An antibody Fv against a tetratricopeptide repeat protein

Target sequence: MYQESLKISKELGDRSGIVRTLWQMGQIFQEKGNYKEALRCYHNASAIFYELDLPYKDLAGRLIAALKEEIGDALFDKYYEEVTADE

Starting Fv: VH: EVQLLESGPELVRLGASVKVSCKASGYNFTDGMMYWVKQSHGKSLEWIGYIIPFIEITSYNQKFKGKATLTVDKSSSTAFMHLNSLTSEDSAVYYCARSNYDTLTRIDTIYWGQGTSVTVSS VL: DIVMTQAAPSVPVTPGESVSISCRSSKSLVDSNGYNDLYWFLQRPGQSPQLLIYRASNRASGVPDRFSGSGSGTAFTLRISKVEAEDVGVYYCMQGVHARLTFGGGTKLDVK

Folding the sequences together gives this model.
């Protein structure tokens, strides 16, 4: 129990900086109009929330949906298929 | 009980900067989101941005990008908003507000600070 | 961003009467779970906003049952039955879709 909790806390500590960096990179890509790479950054950050079962995964989903509204369904779906196919 | 205590009123010069604090108590500071909201005299409320204290992700209203910077100090359970290059249009009351997350915990509570009056003088 | 409109800047009311305050959004506020992400606040003179209604129709803790919310999609109503003197203030609607908050212009309840 305690060892498992400590392991999760250490992993979360290491991973929170990664998530913040990915999200910030995604915002920069989005501002520059590189929507495919923005989506990739946001998707990878969201995957960490799911991996660690964190409560922020639905917030990440809502923010990714805002990107879909910005670029439209057709382009978003294309980029989403491309990003998830690289997994 | 959840409380958000903001720093006191500020009278600042045109072109200066100001840092407003929001000390949280009565809950785990890293749970939820911290919003900052502007209310100019006699006007509606305007969202500035939010910060997620746990991972320190920020998001800003486009109007406030470059104007406002949101940070936290987890050890003191305190959120901060920094405003730079102040003009008379920055004179307002500024609120911090805390909510839980919308999907896993469902937003059913929002707590507000008492407001910080910022007055920019020429 | 989603524009929130409260068409009436003020509504006069006599204590004991009922009143309705309207709010419209430029886009549907229905989220992926089917909930309307619409909130009502009261700001009494000199005070911070106070949450009254969350997700269009749910009363926040400690809010009297004379306050009720209704509506869906793009049109929402706050109803106050049997208005009391303490209900004076400005009522704001707010949306939280995608966590990018926008507020209505406010409706002042002018209790006679």
């Amino acid at each position: 129990m305690y060892q498992e909790s400590l392991k999760i806390s250490k992993e979360l500590g290491d991973r929170s900086g990664i998530v913040r960096t990915l999200w910030q990179m995604g915002q920069i890509f989005q501002e520059k109009g590189n929507y495919k790479e923005a989506l990739r950054c946001y998707h990878n950050a969201s995957a960490i929330f799911y991996e660690l079962d964190l409560p922020y995964k639905d917030l990440a989903g809502r923010l990714i949906a805002a990107l879909k509204e910005e670029i439209g369904d057709a382009l978003f779906d294309k980029y989403y298929e491309e990003v998830t196919a690289d997994e | 009980e959840v409380q958000l205590l903001e720093s006191g009123p500020e009278l600042v010069r045109l072109g200066a900067s100001v840092k407003v604090s929001c000390k949280a108590s009565g809950y785990n500071f890293t749970d939820g989101m911290m919003y900052w909201v502007k209310q100019s005299h006699g006007k509606s409320l305007e969202w500035i941005g939010y910060i997620i204290p746990f991972i320190e992700i920020t998001s800003y209203n486009q109007k406030f990008k470059g104007k406002a910077t949101l940070t936290v100090d987890k050890s003191s359970s305190t959120a901060f908003m920094h405003l730079n290059s102040l003009t008379s249009e920055d004179s307002a009351v500024y609120y911090c507000a805390r909510s839980n997350y919308d999907t896993l915990t469902r937003i059913d509570t929002i707590y507000w600070g008492q407001g910080t009056s910022v007055t920019v003088s020429s | 961003d989603i524009v929130m409109t409260q068409a009436a800047p003020s509504v006069p009311v006599t204590p004991g009467e009922s009143v309705s305050i309207s709010c419209r959004s430029s886009k549907s506020l229905v989220d992926s779970n089917g909930y309307n992400d619409l909130y009502w606040f009261l700001q009494r003179p000199g005070q911070s906003p106070q949450l009254l209604i969350y997700r269009a129709s749910n009363r926040a803790s400690g809010v009297p049952d004379r306050f009720s919310g209704s509506g869906s999609g793009t049109a929402f109503t706050l109803r106050i039955s049997k208005v009391e003197a303490e209900d004076v203030g400005v009522y704001y609607c707010m949306q939280g879709v995608h966590a990018r908050l926008t507020f209505g212009g406010g409706t002042k309840l002018d209790v006679k």

The site was largely helical, with a hydrophobic patch around Val19, Trp23, Phe49, Tyr56 and Leu59, and charged residues including Glu31, Arg62 and Glu69. Antibody residues are marked HC (heavy chain) or LC (light chain) and numbered sequentially along each chain; unmarked residues belong to the target. All structures and binding outcomes came from prediction, and none was measured.

The first trial made the swap HC Phe54Glu in CDR-H2, where the ring had rested against Leu12, Leu54 and Tyr56. The variant was predicted to bind better and became the current lead. The glutamate hydrogen-bonded to Tyr56, suggesting that this position could profit from a polar partner for the tyrosine.

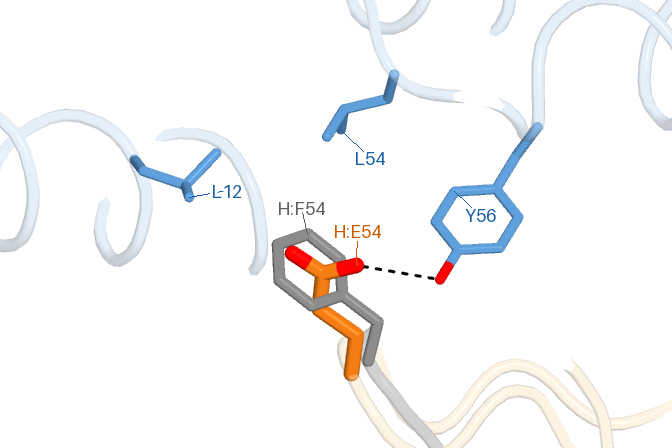
HC Phe54Glu near Leu12, Leu54 and Tyr56, with the old side chain gray, the new one orange and target residues blue. These views use one predicted model apiece and draw its polar contacts as dashes; the discussion ignores those that don't recur across predictions.

HC Ile57His/LC Asp31Thr replaced an isoleucine lying against Arg20 and Trp23 and an aspartate paired with Arg62. The swaps greatly weakened predicted binding, and no reliable complex emerged. A polar ring on the hydrophobic patch or the removal of the charge facing Arg62 could have been responsible.

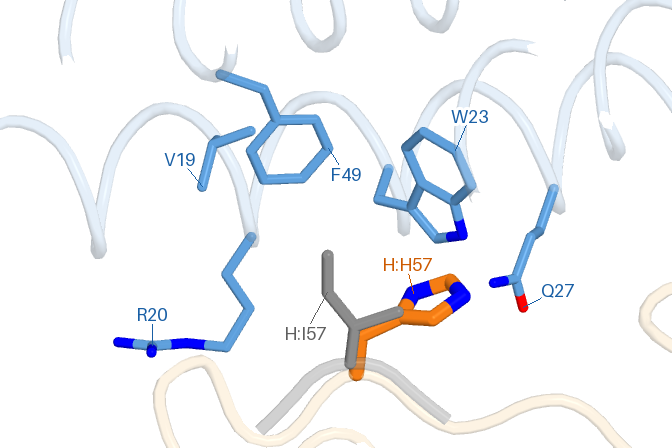
HC Ile57His, laid onto the earlier pose, near Val19, Arg20, Trp23 and Phe49.

Next came HC Ile55Leu/Ile57Leu/Asp102His. HC Ile55 had touched Ser16, Phe49 and Tyr56, HC Ile57 had met Arg20 and Trp23, and HC Asp102 had lain against Pro55. Computationally, this binder compared favorably with the current lead and replaced it. HC Leu55 kept a backbone hydrogen bond to Arg20, HC Leu57 added Val19 and Phe49, and HC His102 made no lasting contact. Nearby, HC Thr58 and HC Ser59 gained hydrogen bonds to Trp23 and Gln27. Leucine may have fitted the patch better, though no swap was tested alone.

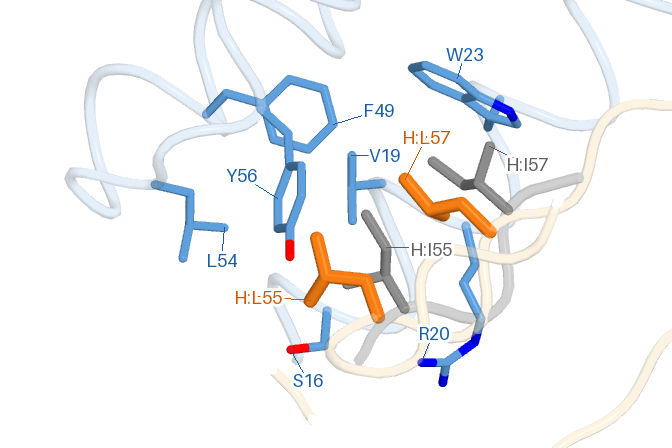
HC Ile55Leu/Ile57Leu among Ser16, Val19, Arg20, Trp23, Phe49 and Tyr56.

LC Gly96Asn/Val97Pro altered CDR-L3 residues that both held Arg62 through backbone hydrogen bonds. The variant was expected to bind about equally well and was not kept. Both bonds survived, presumably because they depended little on the side chains.

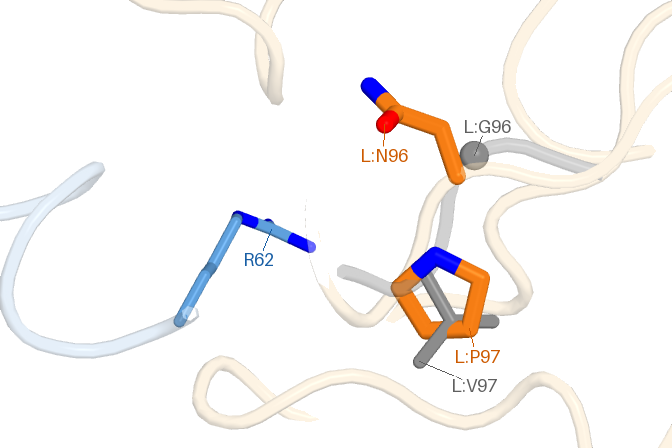
LC Gly96Asn/Val97Pro beside Arg62.

HC Ile52Asp/Leu57Phe changed an isoleucine touching Tyr56 and Leu59, along with the leucine on the Trp23 patch. The pair sharply weakened modelled binding. HC Asp52 hydrogen-bonded to Tyr56 and HC Phe57 met Trp23, Phe49 and Tyr56, but the pose shifted, breaking the bond from HC Ser59 to Gln27 and the salt bridge from HC Lys65 to Glu31. The bulkier ring, or a charge in a hydrophobic spot, may have displaced the loop.

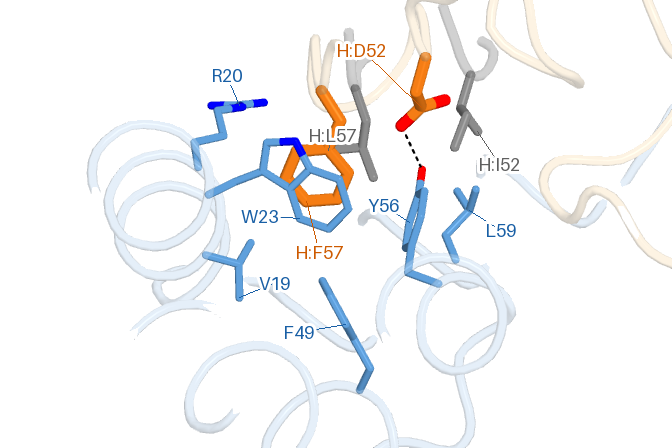
HC Ile52Asp/Leu57Phe among Val19, Arg20, Trp23, Phe49, Tyr56 and Leu59.

In HC Leu55Val/LC Ala99Ile, the leucine had bonded to Arg20 through its backbone, and the alanine had only grazed Leu59. Computationally, the variant fell far behind the current lead and had no dependable pose. Valine may have been too short for the patch, or isoleucine awkwardly shaped for CDR-L3.

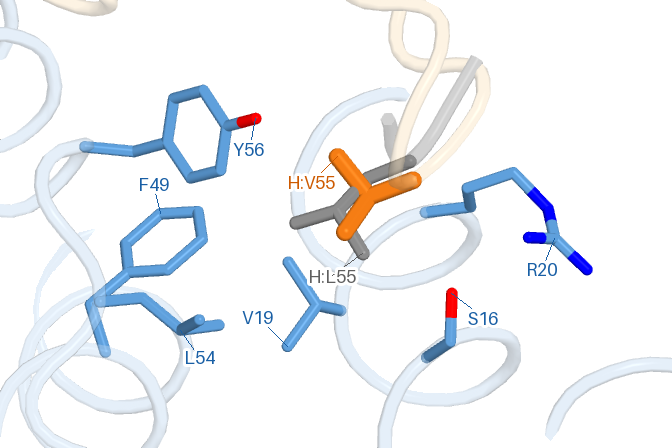
HC Leu55Val near Ser16, Val19, Arg20, Phe49 and Tyr56.

HC Glu56Asp/LC His98Val shortened a glutamate that brushed Arg20 and removed a histidine that touched Ala66 and hydrogen-bonded to Glu69. The variant was predicted to bind far worse and could not be placed with confidence. Since the histidine had made more of the contact, valine's short reach was a plausible but unproven cause.

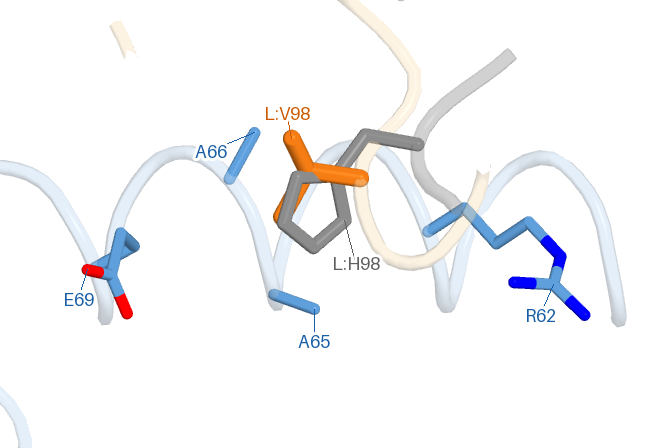
LC His98Val near Arg62, Ala65, Ala66 and Glu69.

HC Thr105Ser trimmed a CDR-H3 residue that had no consistent contact with the target. The swap had little effect on predicted binding, and threonine was retained. Serine only skimmed Arg62, so the lost methyl group apparently mattered little in this design.

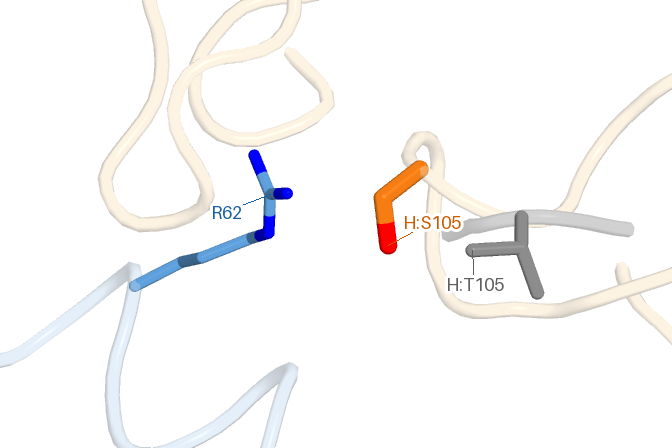
HC Thr105Ser beside Arg62, with the old binder laid onto the new pose.

HC Glu54Asp/Leu57Tyr shortened the acid lying against Tyr56 and replaced the leucine that met Val19, Arg20, Trp23 and Phe49. Computationally, this binder was much poorer than the current lead, with no trustworthy pose. Histidine, phenylalanine and tyrosine at HC 57 had now all accompanied large losses, suggesting that rings fitted badly there, although each had come with another swap.

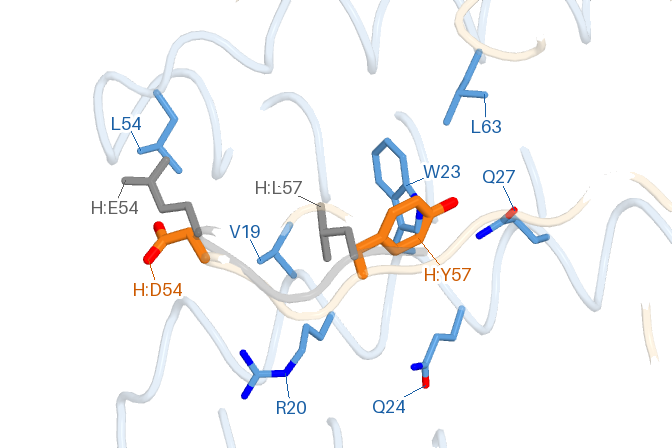
HC Glu54Asp/Leu57Tyr, laid onto the earlier pose, near Val19, Arg20, Trp23 and Leu54.

In HC Tyr50Glu/Ser59Glu, the tyrosine had rested on Leu59 and the serine had hydrogen-bonded to Gln27. The variant was expected to bind much worse. HC Glu50 made only glancing contact with Leu59 and Arg62, HC Glu59 lay against Leu63, and the salt bridges from LC Asp31 and LC Asp37 to Arg62 disappeared. The added acids probably suited the leucine surface poorly and may have disturbed the charge pairing around Arg62.

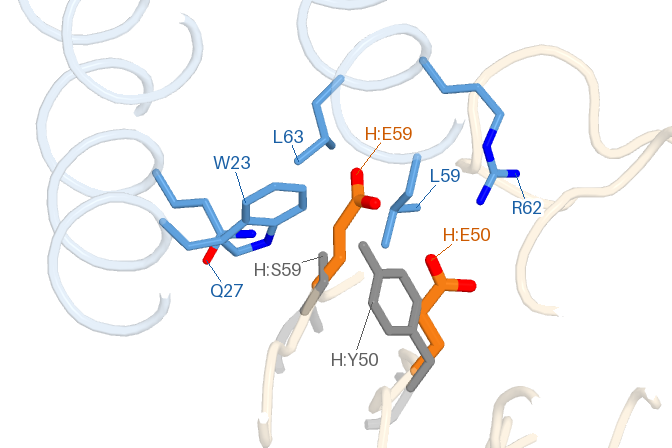
HC Tyr50Glu/Ser59Glu among Trp23, Gln27, Leu59, Arg62 and Leu63.

HC Thr30Ile/Gly32Leu/LC Val97Gln changed a threonine that grazed Tyr56, a glycine without steady contact and a valine whose backbone bonded to Arg62. The combination weakened predicted binding. The larger CDR-H1 side chains found no new partners, and LC Gln97 lost the bond, although HC Glu54 and HC Leu55 reached Leu12. These contacts did not single out a cause.

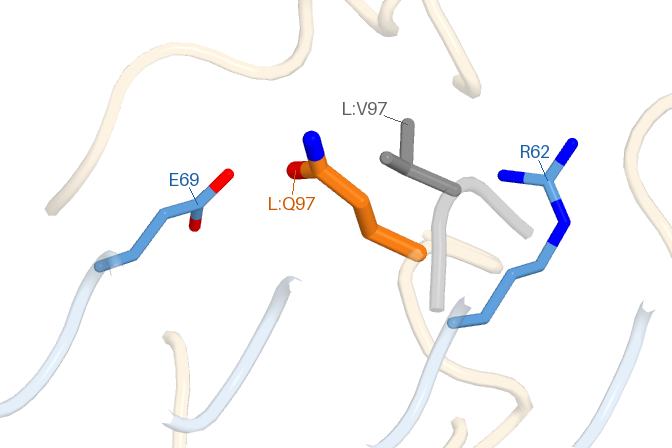
LC Val97Gln near Arg62 and Glu69.

LC Gly96Thr/His98Leu revisited the glycine bonded to Arg62 and the histidine that met Ala66 and Glu69. Computationally, this binder outperformed the current lead and took its place. LC Thr96 kept the backbone bond, while LC Leu98 gave up the hydrogen bond to Glu69 and lay along Ala65, Ala66 and Glu69. HC Leu104 also gained contact with Leu59. Leucine may have covered the alanine-bearing helix face better than histidine or the shorter valine, but the threonine could have contributed too.

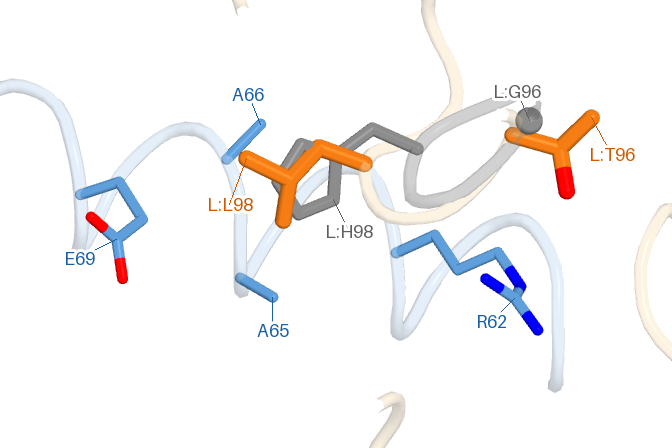
LC Gly96Thr/His98Leu beside Arg62, Ala65, Ala66 and Glu69.

In HC Glu54Asp/Leu104Ile, the glutamate had both touched and hydrogen-bonded to Tyr56, and the leucine had lain against Leu59 and Arg62. The variant was predicted to bind worse. HC Asp54 kept only the hydrogen bond, HC Ile104 lost steady contact, and the CDR-H2 leucines let go of Leu12, Ser16 and Val19. Both replacements probably lacked the reach of the originals.

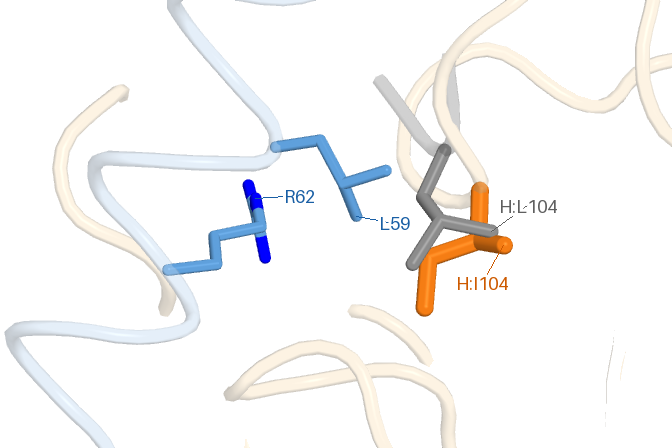
HC Leu104Ile beside Leu59 and Arg62.

LC Val97Glu/Ala99Leu changed the valine bonded through its backbone to Arg62 and an alanine now touching Arg62 and Leu63. The swaps improved modelled binding and were carried forward. LC Leu99 settled against Leu59, HC Tyr50 gained a hydrogen bond to Trp23, and HC Leu57 regained Phe49. LC Glu97 made no lasting contact, and the backbone bonds from LC 96 and LC 97 to Arg62 were lost, so these were evidently dispensable here. The new leucine contact was a likely source of the gain, though it was not isolated.

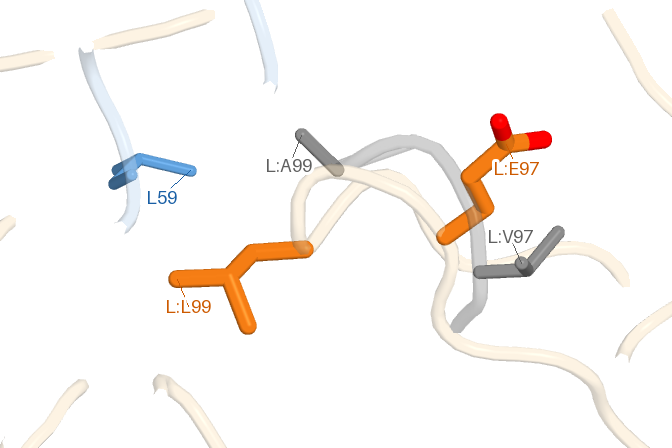
LC Val97Glu/Ala99Leu near Leu59, with the old binder laid onto the new pose.

HC Ile52Leu/Tyr101Phe/Thr103Ser made conservative changes to an isoleucine on Tyr56, a tyrosine on Pro55 and Tyr56, and a threonine brushing Pro55 and Asp58. Computationally, the variant compared unfavorably with the current lead. The new residues kept much the same partners, but the hydrogen bonds from HC Tyr50 to Trp23 and HC Glu54 to Tyr56 vanished, as did the LC Asp31 salt bridge to Arg62. Small changes in shape may have unsettled these polar contacts.

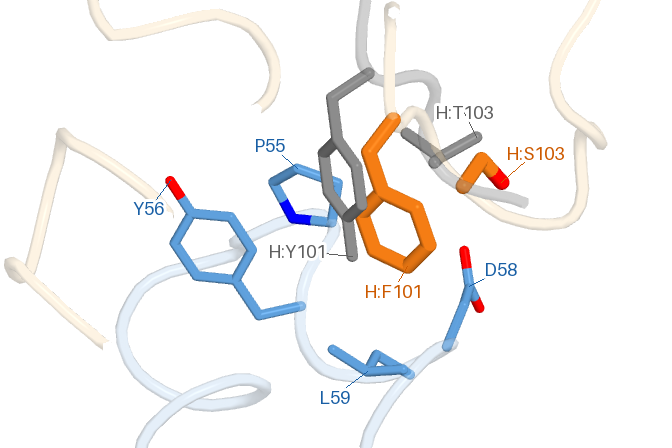
HC Tyr101Phe/Thr103Ser near Pro55, Tyr56, Asp58 and Leu59.

The best design therefore carried HC Phe54Glu/Ile55Leu/Ile57Leu/Asp102His and LC Gly96Thr/Val97Glu/His98Leu/Ala99Leu. It was predicted to bind far better than the starting Fv, with a confidently modelled interface.

Final Fv: VH: EVQLLESGPELVRLGASVKVSCKASGYNFTDGMMYWVKQSHGKSLEWIGYIIPELELTSYNQKFKGKATLTVDKSSSTAFMHLNSLTSEDSAVYYCARSNYHTLTRIDTIYWGQGTSVTVSS VL: DIVMTQAAPSVPVTPGESVSISCRSSKSLVDSNGYNDLYWFLQRPGQSPQLLIYRASNRASGVPDRFSGSGSGTAFTLRISKVEAEDVGVYYCMQTELLRLTFGGGTKLDVK

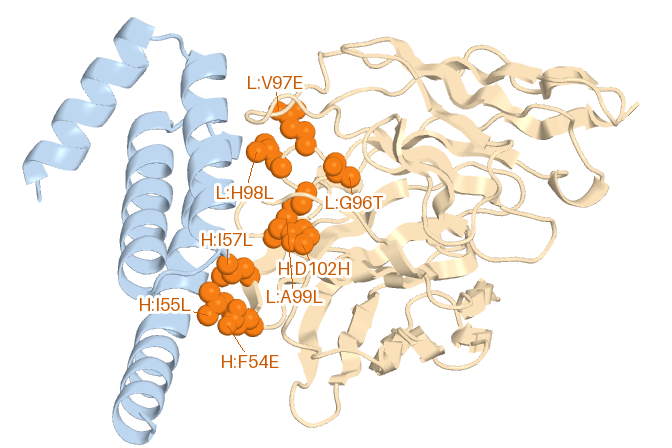
The final complex, with the target pale blue, the binder pale orange and side chains that differ from the start as orange spheres.

The predictions favored leucines on this target's hydrophobic surfaces. In the final complex, HC Leu55 and HC Leu57 covered the patch running from Leu12 to Trp23 and Phe49, while LC Leu98 lay against Arg62 and Leu63, and LC Leu99 against Leu59. Tyr56 was best served by HC Ile52 and HC Tyr101 together with a glutamate at HC 54, the only gain traced to a single swap. The favored polar partners were HC Tyr50 for Trp23, HC Ser59 and the HC Thr58 backbone for Gln27, LC Asp31 and LC Asp37 for Arg62, and HC Lys65 and LC Lys27 for Glu31 and Glu69. HC Leu104 and HC Thr105 added hydrogen bonds around Asp58 and Arg62.

The predictions disfavored designs with rings at HC 57, acids at HC 50, 52 or 59, shorter side chains at HC 54 or 55, or no acid at LC 31. Valine at LC 98 and isoleucine at LC 99 or HC 104 also appeared only in poorer designs, whereas leucine served well at all of them. Because these swaps were made in combination, each warning remained an inference.